Nanobody mutations against a Segetibacter ANTAR domain-containing protein

The target is an ANTAR domain-containing protein from Segetibacter.

Target sequence: MQSTETIKEVVEQLQNVQLAFTVQINSYQQLQRELAERLNYLITHDFSLVVSILYRLDISEKKLKQLLAQTREATAGDIIAELIVERQLQKIETRKAFKNNPPDIPEAERW

Starting nanobody, numbered sequentially along the chain: QVQLQESGGGLVQPGGSLRLSCAASGTVSDLYYMGWYRQAPGKERELVASIFSPGRTNYAESVEGRFTISRDNVKNTLYLQMNSLKPEDTAMYYCRDISSGSWGQGTQVTVSS

Modelled complex:
Amino acid sequence: MQSTETIKEVVEQLQNVQLAFTVQINSYQQLQRELAERLNYLITHDFSLVVSILYRLDISEKKLKQLLAQTREATAGDIIAELIVERQLQKIETRKAFKNNPPDIPEAERW
Amino acid sequence: QVQLQESGGGLVQPGGSLRLSCAASGTVSDLYYMGWYRQAPGKERELVASIFSPGRTNYAESVEGRFTISRDNVKNTLYLQMNSLKPEDTAMYYCRDISSGSWGQGTQVTVSS
């Protein structure tokens, strides 16, 4: 129940960046697989879209480059999918914890 | 719903070692992203180490090289091997299924001479 509810929020956030799924996603393992496959396809066929998606999702370019340089048994799509899901889970947790106060903004950025 | 139970905490001298365990039960079919957090008195809870189902791990800088996270998918158990323990590692340690947001009850680790 809790995993299904959180998955819906992740999938909804991904729809906003053109990563909508045509099938119902019922587990994180399925989400990882489907997302990685699409990302691997886009890496080969529309890399500029991948870059745009990563920028809109606020994925650290430095962290991604470091992990890709260490790629051994995982595809680039697998690594990127993990980073995307990790980031979305962070955003969901921040929203749930702070209905009245959003402390996810670094103090230096608040001005 | 998944239930998480930590064990393995205790009192240890600086430089010592402990191995924490976290047994998962209940709805364990989608344990995708799990981690260990800690909370020292007067501090915020912080992520110490995390692991994805495929095996990619992440560590806080303060514990890298000293702590090792691992999981046994047959036993549905998450581990944290803690070596070269320091007084600043003293905290309540919590297991978490990050994907679902579920927390364990915690196990105390105290590093004191």

All structures and binding effects here are predicted by computation, not measured in a laboratory.

Trial 1, D30Y, has a strongly unfavorable predicted effect on binding. In the parent, the best design so far, CDR1 residue Asp30 rests against target Ser27 and Tyr28 and hydrogen-bonds to the Tyr28 backbone. The tyrosine variant cannot be placed reliably, suggesting that this spot depends on the small carboxylate.

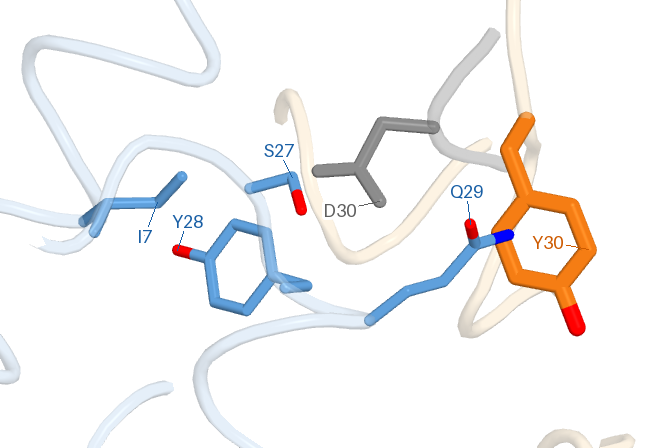
D30Y on the parent's pose near target Ser27, Tyr28 and Gln29, with the old side chain gray, the new one orange and target residues blue. In every panel, a dashed line is a polar contact in that particular model; only those that persist from model to model count as bonds in the text.

In trial 2, the F52L+R56W variant is predicted to bind far less tightly than the parent. In the parent's CDR2, Phe52 lies against target Glu82, while Arg56 touches Leu67 and forms salt bridges with Glu82 and Glu86. No dependable binding mode emerges. Losing the positive charge may matter, but the two mutations cannot be separated.

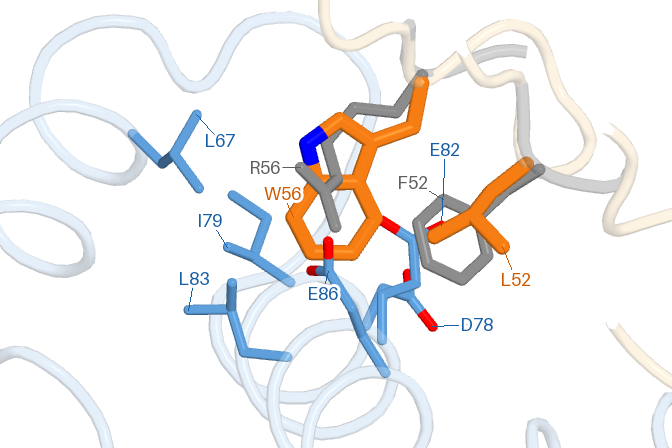
F52L+R56W on the parent's pose near target Leu67, Glu82 and Glu86.

In trial 3, Y32R greatly weakens the modelled association. CDR1 residue Tyr32 nestles against target Tyr28, Gln32 and Val85 and hydrogen-bonds to Gln32. With arginine the placement becomes uncertain, perhaps because a flexible, charged chain poorly replaces a ring on this partly nonpolar surface.

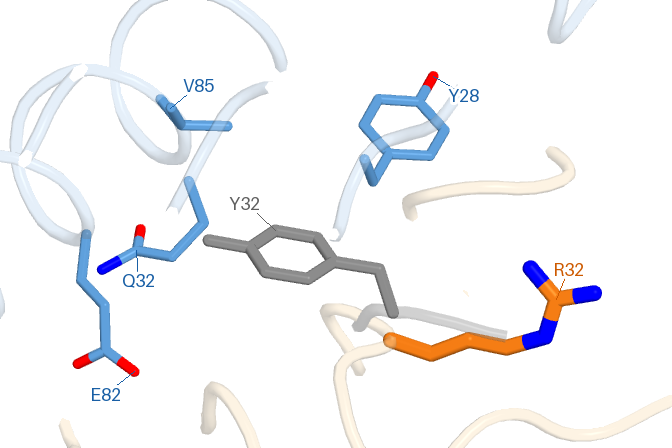
Y32R with target Tyr28, Gln32, Glu82 and Val85.

Swapping in D30W for trial 4 leaves a much weaker predicted binder. As with tyrosine, no trustworthy arrangement is found. A large ring evidently does not substitute for the binder aspartate's hydrogen bond to the backbone of target Tyr28.

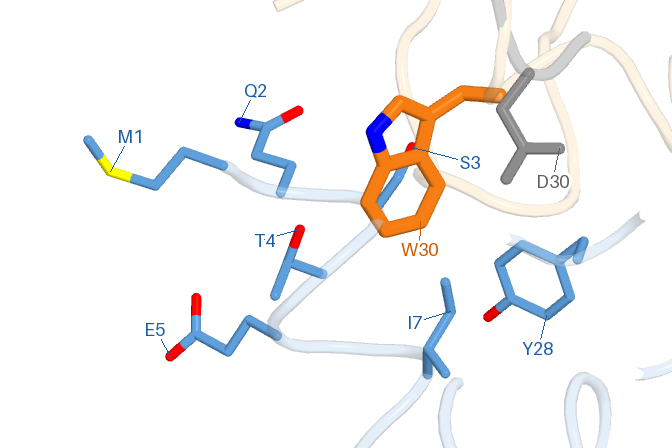
D30W on the parent's pose near target Ser3, Ile7 and Tyr28.

When R96L is introduced in trial 5, the computed verdict is severe impairment. CDR3 residue Arg96 forms a salt bridge with target Glu93, which uncharged leucine cannot make. The whole complex becomes uncertain, so this charge pair probably helps anchor it.

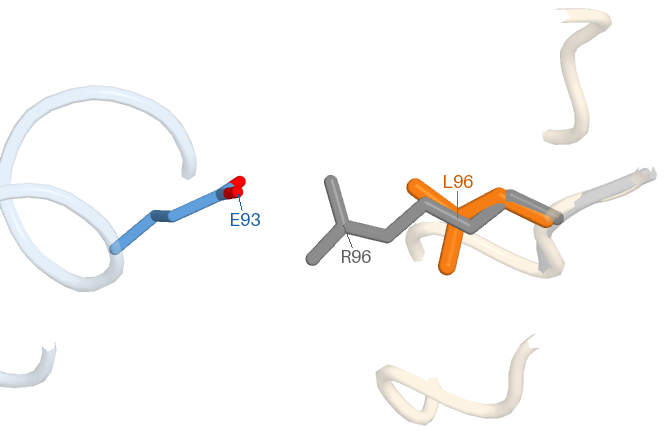
R96L on the parent's pose near target Glu93.

Trial 6, D30W+R56K, is highly unfavorable for predicted binding, and the variant has no well-defined position on the target. Lysine keeps the binder's positive charge where Arg56 meets target Glu82 and Glu86. However, D30W is very damaging alone, so this trial says little about lysine.

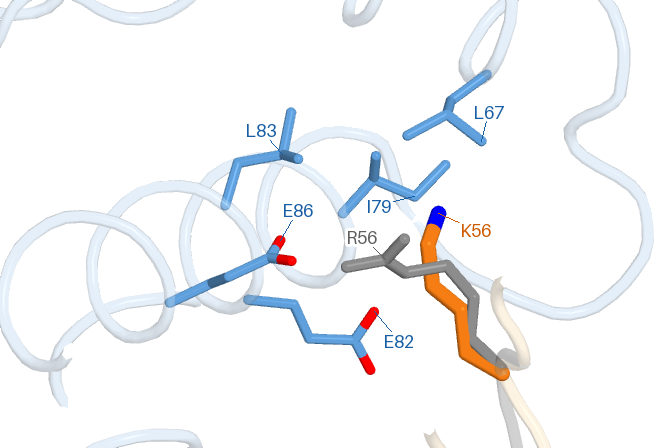
R56K on the parent's pose near target Leu67, Glu82 and Glu86.

In trial 7, the S53Y variant is predicted to bind more tightly than the parent. CDR2 residue Ser53 only grazes target Gln29, whereas the longer tyrosine settles against it. The added contact apparently outweighs the loss of the salt bridge between binder Arg56 and target Glu86. S53Y is carried forward.

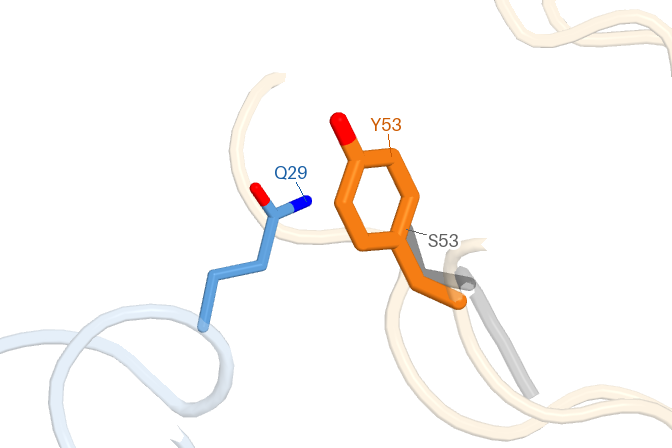
S53Y with target Gln29.

In trial 8, D30S sharply weakens the computed association. The parent's Asp30 now hydrogen-bonds to the backbone of both target Tyr28 and Gln29. Serine keeps no lasting contact, and the binder shifts position. Since small and large replacements both fare badly, the carboxylate's grip on this backbone is a likelier explanation than size alone.

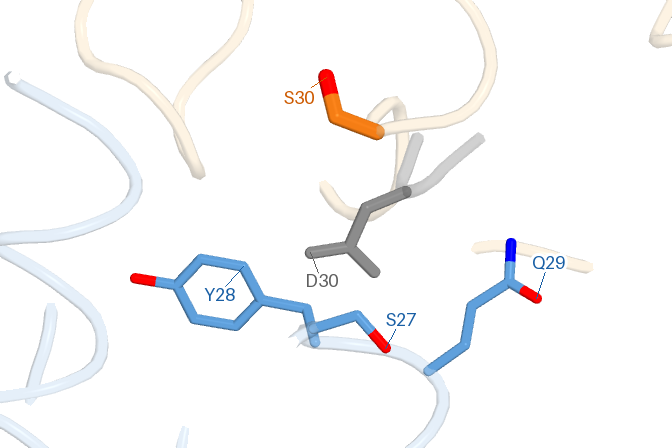
D30S with target Ser27, Tyr28 and Gln29.

Swapping in Y32N for trial 9 gives a far weaker predicted binder, with no reliable placement. Asparagine can form hydrogen bonds, but it is probably too short and polar to span target Tyr28, Gln32 and Val85 as the binder's tyrosine does.

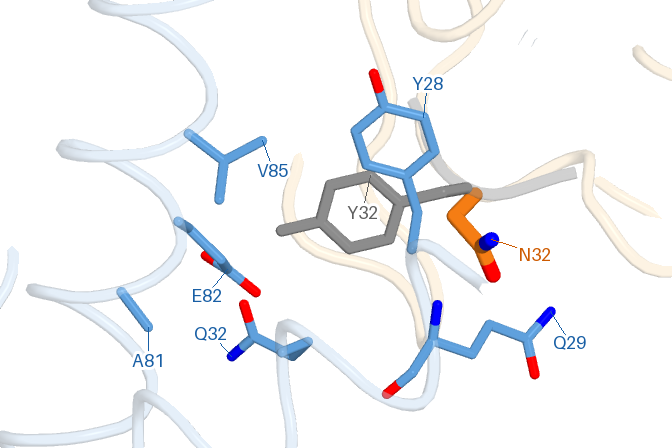
Y32N on the parent's pose near target Tyr28, Gln32 and Val85.

With P54L+S100N in trial 10, the predicted verdict is improvement. CDR2 residue Pro54 has no persistent contact, while leucine reaches target Gln32 and Asp78. In CDR3, Asn100 touches target Ser3 just as serine does. Target Gln29 gains hydrogen bonds from binder Tyr53 and the Ser29 backbone, although binder Arg56 comes close to the like-charged target Lys63. The leucine's new contacts are a plausible cause, but neither mutation is tested alone. Both join the parent.

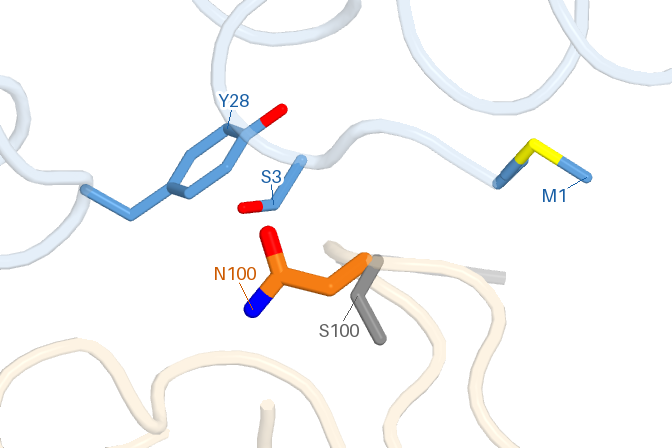
S100N with target Met1, Ser3 and Tyr28.

Trial 11, Y32F+R56W, is very unfavorable for modelled binding. Phenylalanine lacks the hydroxyl with which binder Tyr32 can bond to target Gln32. Tryptophan removes the charge of binder Arg56, which in this parent again pairs with both target Glu82 and Glu86. The complex is left unresolved, and either loss could be responsible.

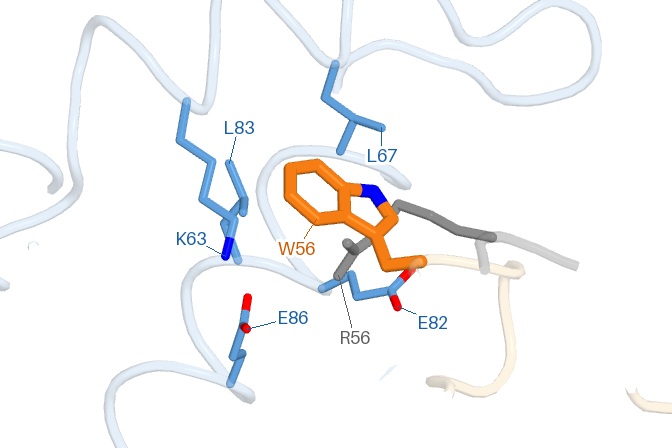
R56W with target Lys63, Leu67, Glu82 and Glu86.

In trial 12, the Y33E variant is expected to bind much less tightly than the parent. CDR1 residue Tyr33 hydrogen-bonds to target Glu86, and glutamate instead puts a negative charge beside that acid. Repulsion is the likely cause, and binder Asp30 also loses its snug contact with target Tyr28.

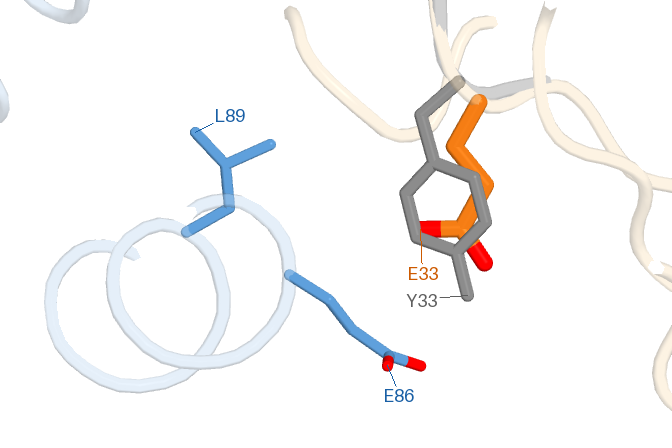
Y33E with target Glu86 and Leu89.

In trial 13, R56G greatly weakens the predicted association. Glycine only brushes target Leu67 and Gln70, and the salt bridges to Glu82 and Glu86 vanish. Binder Leu54 trades target Gln32 for Glu82, and Tyr53 loses its hydrogen bond to target Gln29, while Asn100 gains one to target Ser3. Tested alone here, the arginine appears well worth its proximity to target Lys63, though glycine may also loosen the loop.

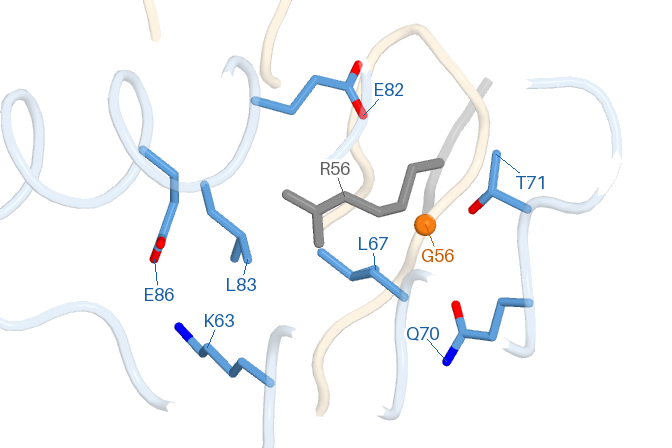
R56G with target Lys63, Leu67, Gln70, Glu82 and Glu86.

Swapping in Y33L for trial 14 yields a stronger predicted binder. Leucine gives up the hydrogen bond to target Glu86 and hardly reaches that residue. Binder Tyr53 gains contact with target Gln32, but target Gln29 loses its hydrogen bonds to Tyr53 and to the backbone of binder Ser29 and Leu31. These contacts do not readily explain the gain. They do suggest that the trouble with Y33E is its charge rather than the missing bond. Y33L is kept.

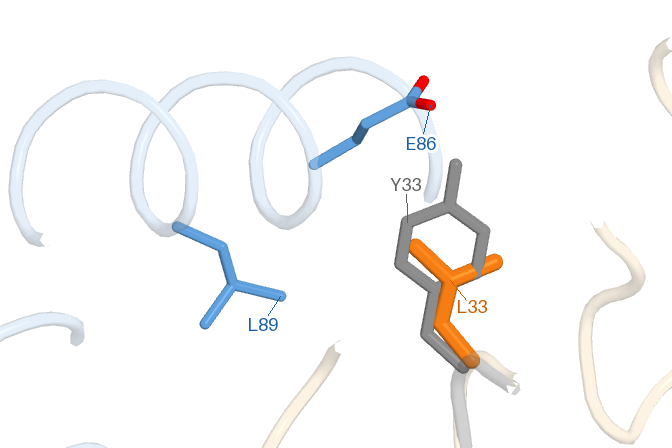
Y33L with target Glu86 and Leu89.

If Y32W is introduced, as in trial 15, the computed verdict is essentially no change. Tryptophan preserves the tyrosine's contacts, including the hydrogen bond to target Gln32, and also reaches target Gln29, Glu82 and Leu89. Binder Asp30 and Asn100 gain hydrogen bonds, but Tyr53 loses contact with target Gln32 and Ser99 loses its backbone bond to target Tyr28. A ring that can hydrogen-bond seems sufficient, with extra size bringing no net benefit. The parent keeps Tyr32.

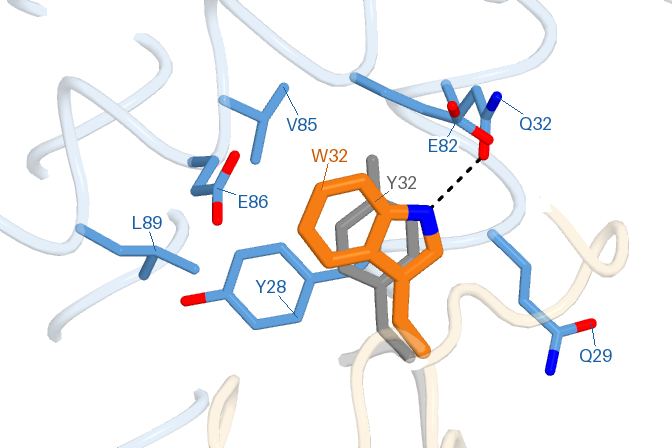
Y32W with target Tyr28, Gln29, Gln32, Glu82, Val85 and Leu89.

Trial 16, T27V+N100T, is roughly neutral for predicted binding. CDR1 position 27 makes no sustained contact as threonine or valine, and Thr100 meets target Ser3 as asparagine does. Binder Asp30 exchanges contact with target Ser27 for Gln29, and Ser99 loses its backbone bond to target Tyr28. Both mutated positions look tolerant, and neither mutation is kept.

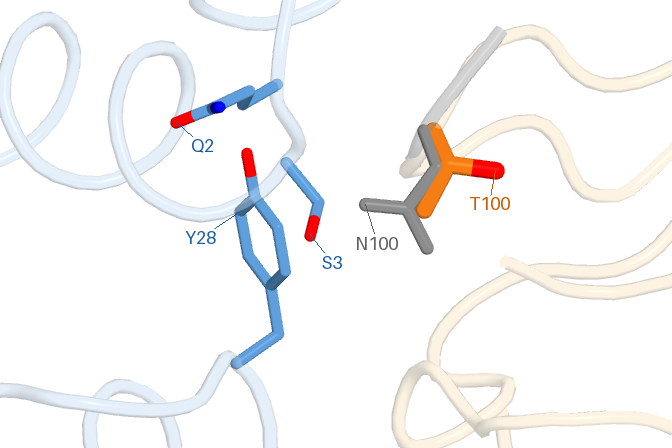
N100T with target Gln2, Ser3 and Tyr28.

The best design is the trial 14 variant, Y33L+S53Y+P54L+S100N, which is predicted to bind far better than the start and has a confidently modelled interface.

Final sequence: QVQLQESGGGLVQPGGSLRLSCAASGTVSDLYLMGWYRQAPGKERELVASIFYLGRTNYAESVEGRFTISRDNVKNTLYLQMNSLKPEDTAMYYCRDISNGSWGQGTQVTVSS

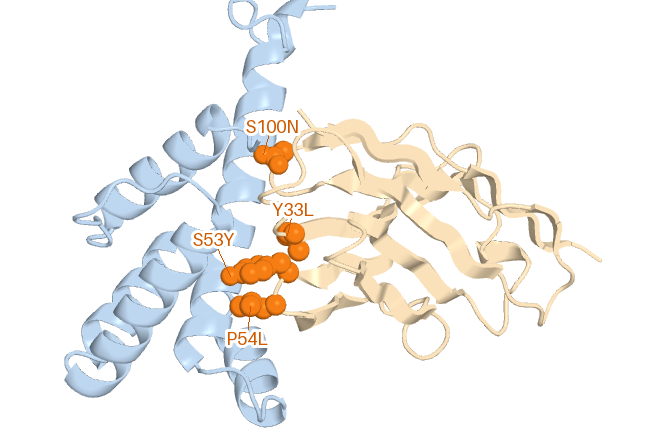
The final complex, with the target pale blue, the binder pale orange and side chains that differ from the start as orange spheres.

Against this target, the predictions favor a binder that keeps its original anchors. Binder position 30 wants aspartate for the backbone of target Tyr28 and Gln29. Position 32 wants an aromatic side chain able to hydrogen-bond, tyrosine or tryptophan, across target Tyr28, Gln32 and Val85. Arginines at binder positions 56 and 96 pair with target Glu82 and Glu93, respectively. Binder Phe52 and Ser99 add contacts with target Glu82 and Tyr28, though neither is tested alone.

Around these anchors, the predictions favor tyrosine at binder position 53 against target Gln29 and Gln32, leucine at 33, and leucine at 54 together with asparagine at 100. They disfavor a large ring or serine at 30, arginine or asparagine at 32, stripping the positive charge from 56 or 96, and an acid at 33 beside target Glu86.